Designing a minibinder against small ribosomal subunit protein uS15

The target, from eukaryotic small ribosomal subunit protein uS15: MGRMHWLKLTSDDVKEQIFKLAKKGLTPSQIGVILRDSHGVAQVRFVTGNKILRILKSKGLAPDLPEDLYHLIKKAVAVRKHLERNRKDKDAKFRLILVESRIHRLARYYKTKRVLAPNWK

The starting minibinder, three helices in 69 residues: ESEAERLRRERAEVLADEMKALAERALAGDDEAEEIRLYKRMRDIVRELSALGSIEPIPEWDEAVAELQ

The predicted pose of the binder on its target:
Amino acid sequence: MGRMHWLKLTSDDVKEQIFKLAKKGLTPSQIGVILRDSHGVAQVRFVTGNKILRILKSKGLAPDLPEDLYHLIKKAVAVRKHLERNRKDKDAKFRLILVESRIHRLARYYKTKRVLAPNWK
Amino acid sequence: ESEAERLRRERAEVLADEMKALAERALAGDDEAEEIRLYKRMRDIVRELSALGSIEPIPEWDEAVAELQ
Repeated sequence: MGRMHWLKLTSDDVKEQIFKLAKKGLTPSQIGVILRDSHGVAQVRFVTGNKILRILKSKGLAPDLPEDLYHLIKKAVAVRKHLERNRKDKDAKFRLILVESRIHRLARYYKTKRVLAPNWK
Repeated sequence: ESEAERLRRERAEVLADEMKALAERALAGDDEAEEIRLYKRMRDIVRELSALGSIEPIPEWDEAVAELQ
């Protein structure tokens, strides 16, 4: 028997847990995993009517950048650092073009969905 | 430098210049259909540069175009 029962959790109870975990610095993906594993909440949107990220936005606790965009930016930074050390690596220049293009496409998608400001980067 | 080597080098220079221009256009544009065309051309450029011996193959470009389809 789990610590909490599925049928006893309200939308507000789930939201309170989401806010508590976000204040600890956890990402939406990590929060979803914890709710599933520790509290037995398999699908937050069915209980609350909203995705975790939207719930966090309502309280201003949403991360600055979507996780996938953040990972691409980190990859671009890593490739640029590699190029500073290995100026002769012509292949890395074309790889950087690809990573930057992917960042551009993903950022445009998020601007369309209003996750990012229209003037972002 | 032989004539063949000079021609390959000149072709590689032209392709690299085109690649830079295509990347700038892709970053400036909003049209999805045009962007797909630009990605396909950039993939083809990388393939040709590899075939000329100018760079190593970059299969990630093939993957990127496949994801658009």

The site is a helical stretch of the target from Lys90 to Arg108. Phe94, Ile97 and Leu98 form a hydrophobic patch, with Lys90, Asp91 and Arg95 toward one end and Ser101, His104, Arg105 and Arg108 toward the other. Every residue numbered 90 or above belongs to the target, and all others named here belong to the binder. The structures, and each verdict on whether binding rises, falls or holds, are computed rather than measured.

Binder Trp61, in the third helix, lies against Ile97 and Leu98 and hydrogen-bonds to the backbone of Phe94. Does W61L strengthen the binder's hold on the target? No, predicted binding gets far weaker than in the starting design. The mutant cannot be placed reliably on the target, probably because leucine offers neither the broad indole ring nor its hydrogen-bond donor.

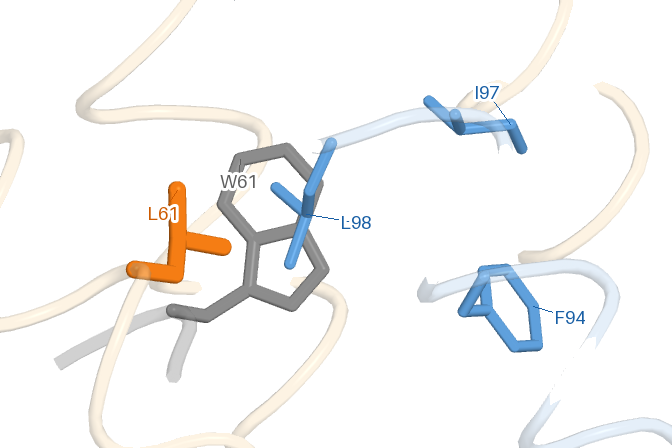
W61L beside Phe94, Ile97 and Leu98, with the old side chain gray, the new one orange and target residues blue. Only one of the repeated predictions is pictured each time, with dashes for its possible hydrogen bonds; the text counts only contacts that most of the models share.

Loop residue Ile55 touches Lys90, Asp91 and Phe94, while Glu60 in the third helix forms a salt bridge with Arg95. What is the net effect of I55Y/E60P? A large loss in predicted binding, with no dependable bound arrangement. Tyrosine may crowd the loop, and proline removes a charge and may distort the helix, but their effects cannot be separated.

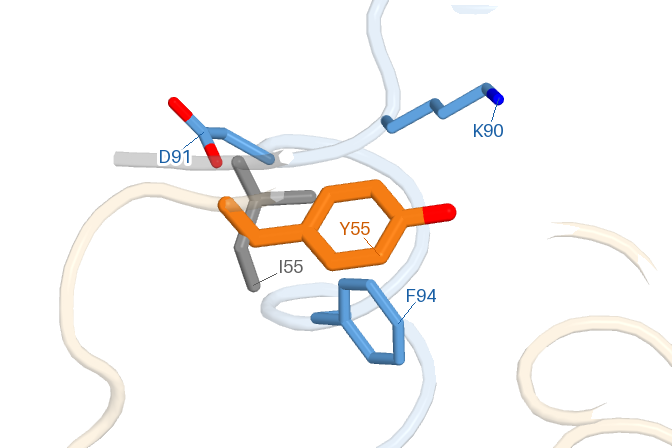
I55Y with target Lys90, Asp91 and Phe94.

Met19, in the first helix, rests on Phe94 and Ile97. Is binding lost with M19F? No, it is predicted to be gained, and this becomes the best design so far. Phe19 keeps the same partners, while Ala23 now meets Ile97 and the Gly29 backbone bonds to His104. A rigid aromatic ring probably fits this patch better than flexible methionine.

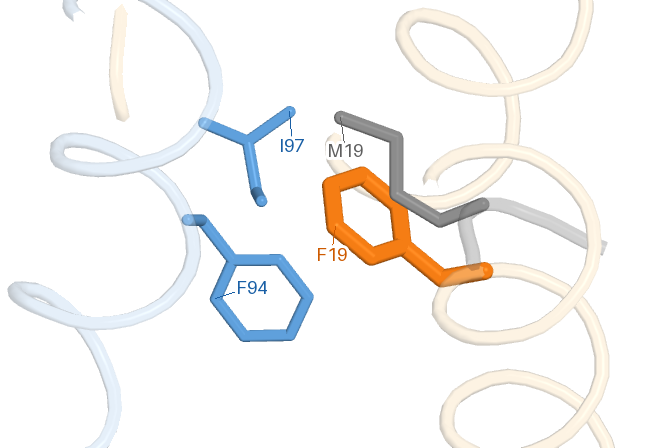
M19F with target Phe94 and Ile97.

Its neighbor Lys20 makes no lasting contact with the target. Does K20F affect binding? It seems to: predicted binding improves, and the substitution is carried forward. Phe20 lies against Lys93, Phe94 and Ile97, so the likely gain is that an idle position now helps bury the hydrophobic patch.

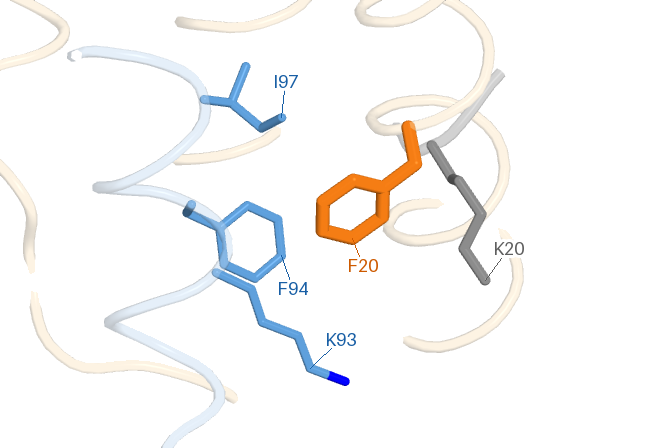
K20F with target Lys93, Phe94 and Ile97.

Phe19 sits on Phe94 and Ile97, and Ala26, farther along the first helix, only grazes His104. Is F19W/A26G an improvement or a regression over the best design so far? A large predicted regression. The binder shifts, Trp19 meets Ile97, Glu100 and Ser101, and positions 19 and 20 both leave Phe94. The larger ring may push the helix out of place, and glycine may loosen it.

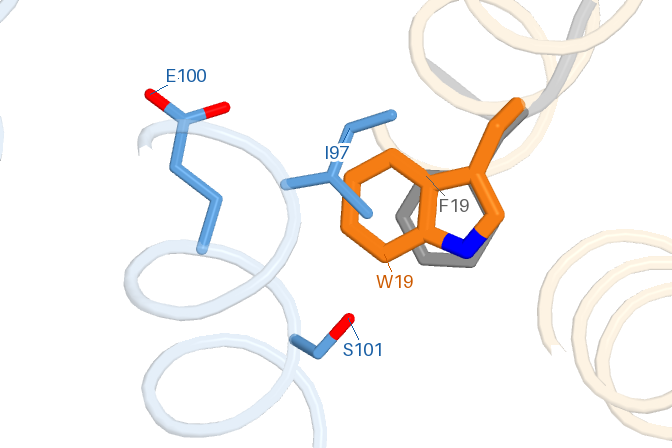
F19W with target Ile97, Glu100 and Ser101, the old binder laid onto the new pose.

In the loop, Ile55 now touches Asp91 and Phe94, and the Glu56 backbone hydrogen-bonds to Asp91. Does I55Y/E56R tighten the binder's grip? No, predicted binding is far weaker, and no trustworthy pose emerges. Both mutants containing Tyr55 fare this way, which suggests that its ring is too bulky here, although neither isolates it.

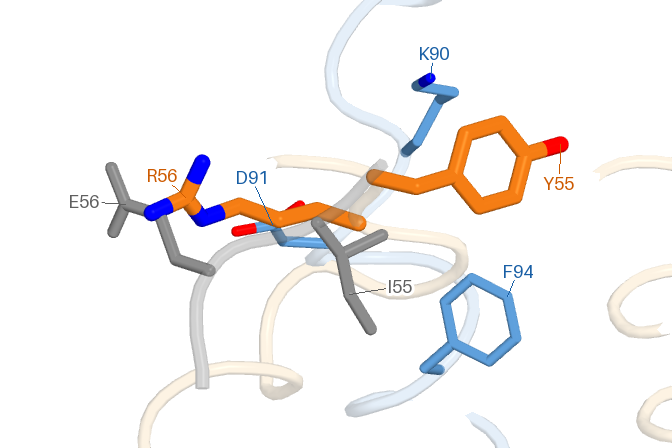
I55Y/E56R laid onto the earlier design's pose, with target Lys90, Asp91 and Phe94.

Ala23 in the first helix touches Ile97, while Glu60 pairs with Arg95 and leans on Leu98. What is the net effect of A23Y/E60P? A large loss in computed binding, leaving the binder's placement uncertain. Tyrosine may not fit the space alanine occupies, but Pro60 also appears in an earlier heavy loss, so either could be responsible.

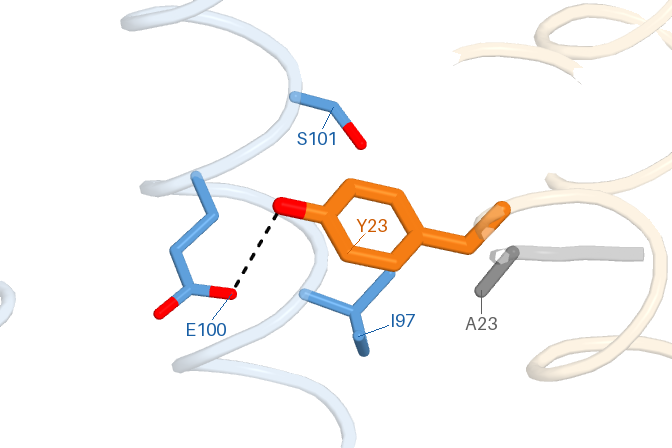
A23Y with target Ile97, Glu100 and Ser101.

Gly29, in the loop after the first helix, bonds to His104 through its backbone, and Leu49 in the second helix touches Phe94. Is binding lost with G29T/L49M? Yes, predicted binding declines. Met49 still reaches Phe94, but Thr29 only brushes His104, and the links from Asp30 to Arg108 and from Glu35 to His104 disappear. Branched threonine may strain a turn that suits glycine, though methionine could share the blame.

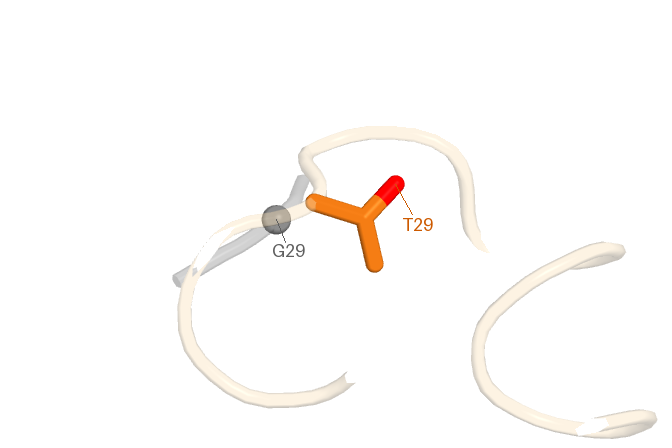
G29T, with no target residue near enough to be drawn.

Leu27 in the first helix lies against Glu100 and His104, and Ala64 in the third scarcely reaches Leu98 and Arg102. Does L27H/A64F affect binding? It seems to: modelled binding improves, and both substitutions join the best design so far. His27 contacts Glu100 and hydrogen-bonds to Ser101, while Phe64 spreads across Leu98, Ser101, Arg102 and Arg105. Histidine plausibly suits its polar surroundings and phenylalanine plausibly fills a gap, but neither can be credited alone.

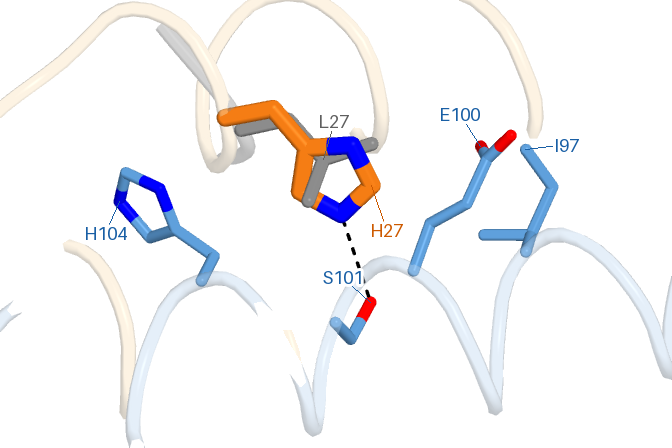
L27H with target Ile97, Glu100, Ser101 and His104.

Glu56 touches Asp91 and bonds to it through the backbone. Is E56K an improvement or a regression? Neither; it is predicted to perform on par and is not kept. Lys56 makes the same contacts, which suggests that the backbone matters more here than the charge.

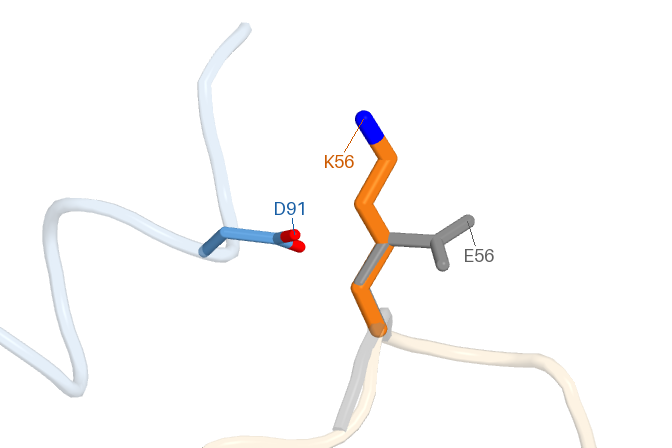
E56K with target Asp91.

Loop residue Asp31 makes only glancing contact with Arg108. Does D31G strengthen binding? No, predicted binding stays roughly where it was, and Asp31 remains. Gly31 has no steady partner, and there was probably little to lose at this edge of the interface.

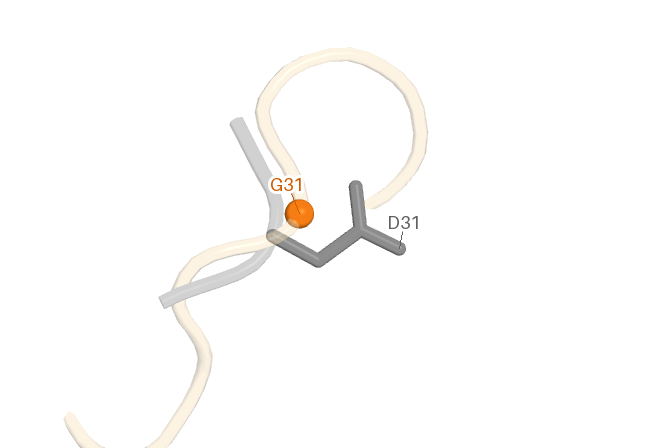
D31G, with no target residue close enough to show.

Glu32, in the second helix, forms a salt bridge with Arg105. What does E32D do to binding overall? No net effect is predicted, so Glu32 stays. Asp32 pairs with both Arg105 and Arg108, but exposed salt bridges compete with water, which may explain why the extra one adds little.

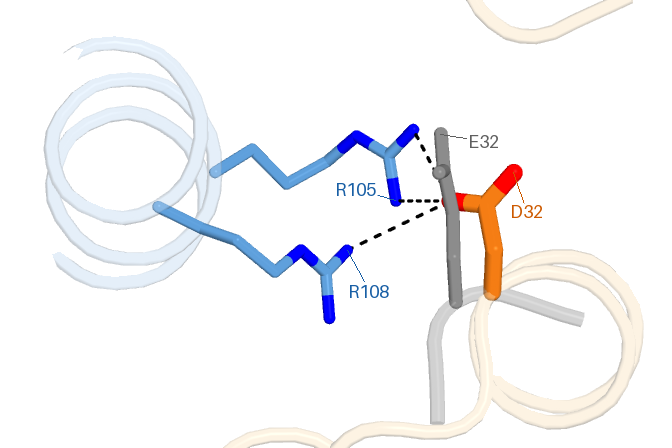
E32D with target Arg105 and Arg108.

Loop residue Ser54 hydrogen-bonds to Lys90 through both backbone and side chain. Is binding lost with S54K? No, it is predicted to be preserved, though the substitution is not adopted. Lys54 gives up those bonds and merely skims Asp91, so they appear to be dispensable.

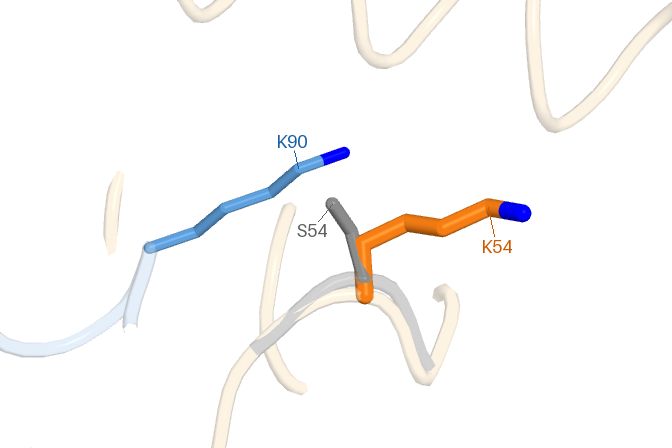
S54K with target Lys90.

Ile36 in the second helix hardly meets Arg105, and Glu67 in the third forms a salt bridge with Arg102. Does I36Q/E67D affect binding? It doesn't appear to in the prediction, and neither substitution is kept. Both new residues only graze Arg105. The bridge to Arg102 may be worth little, or its loss may be offset by one regained between Asp30 and Arg108.

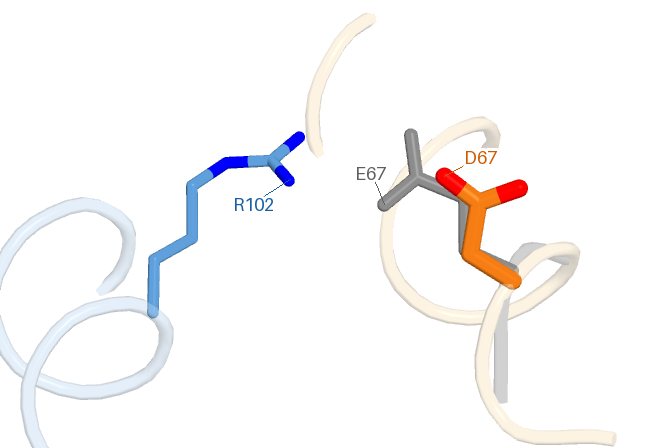
E67D with target Arg102.

Phe19 still rests on Phe94 and Ile97. Is F19W alone an improvement or a regression over the best design so far? A predicted regression. Trp19 keeps both partners, but Ala23 loses Ile97 and the loop contacts rearrange, which suggests that the indole is too large for a close fit. The loss is smaller than with F19W/A26G, although the surrounding design also differs.

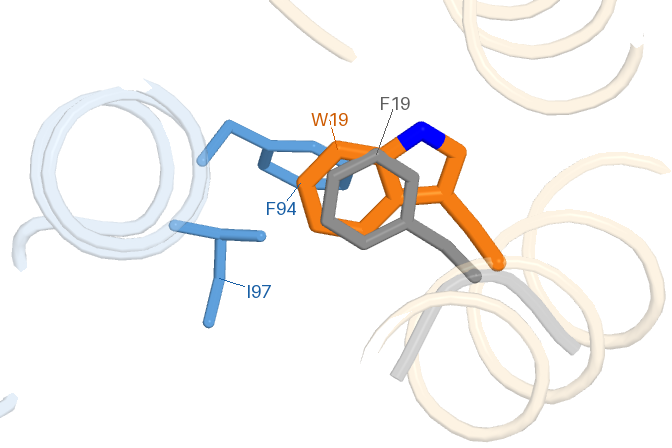
F19W with target Phe94 and Ile97.

Leu49 touches Phe94, and Glu56 lies against Asp91 with its backbone bonded to it. Does L49Y/E56R strengthen the binder's hold? No, computed binding stays about level, and the pair is not carried forward. Tyr49 still meets Phe94, and Arg56 keeps the backbone bond while adding a salt bridge to Asp91. That arginine is tolerated here points further toward Tyr55 as the trouble in I55Y/E56R.

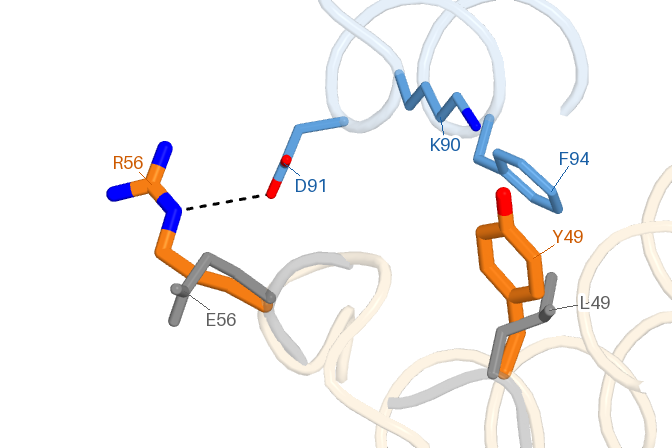
L49Y/E56R with target Lys90, Asp91 and Phe94.

The best design overall is M19F/K20F/L27H/A64F, which has a confidently modelled interface and is predicted to bind far better than the start: ESEAERLRRERAEVLADEFFALAERAHAGDDEAEEIRLYKRMRDIVRELSALGSIEPIPEWDEFVAELQ

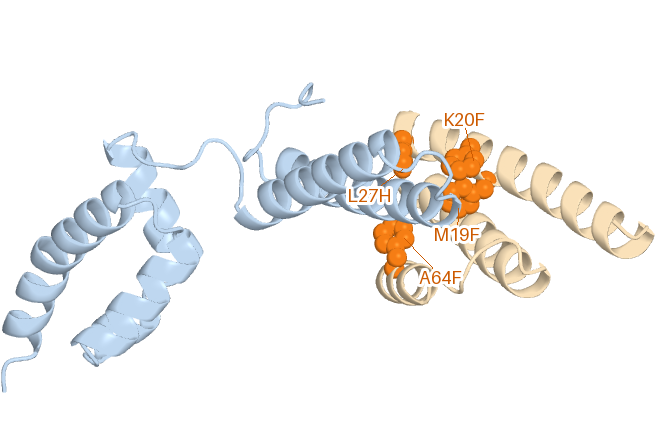
The whole final complex, with the target pale blue, the binder pale orange and the side chains that differ from the start as orange spheres.

The predictions favor a binder that covers target Phe94, Ile97 and Leu98 with aromatic side chains of suitable size: phenylalanine at 19 and 20, and tryptophan at 61, where it also bonds to the target backbone. Around Ser101 they favor polar His27 together with bulky Phe64. They also support keeping small Ala23, Gly29 in the turn, aliphatic Ile55 and helix-friendly Glu60, though that evidence comes only from paired substitutions.

They disfavor tryptophan at 19, leucine at 61, and the combinations containing tyrosine at 23 or 55, proline at 60 or threonine at 29. The polar rim at 31, 32, 54, 56 and 67 tolerates the substitutions tried, and extra salt bridges there bring no predicted gain. What this target appears to reward most is close packing over its hydrophobic patch.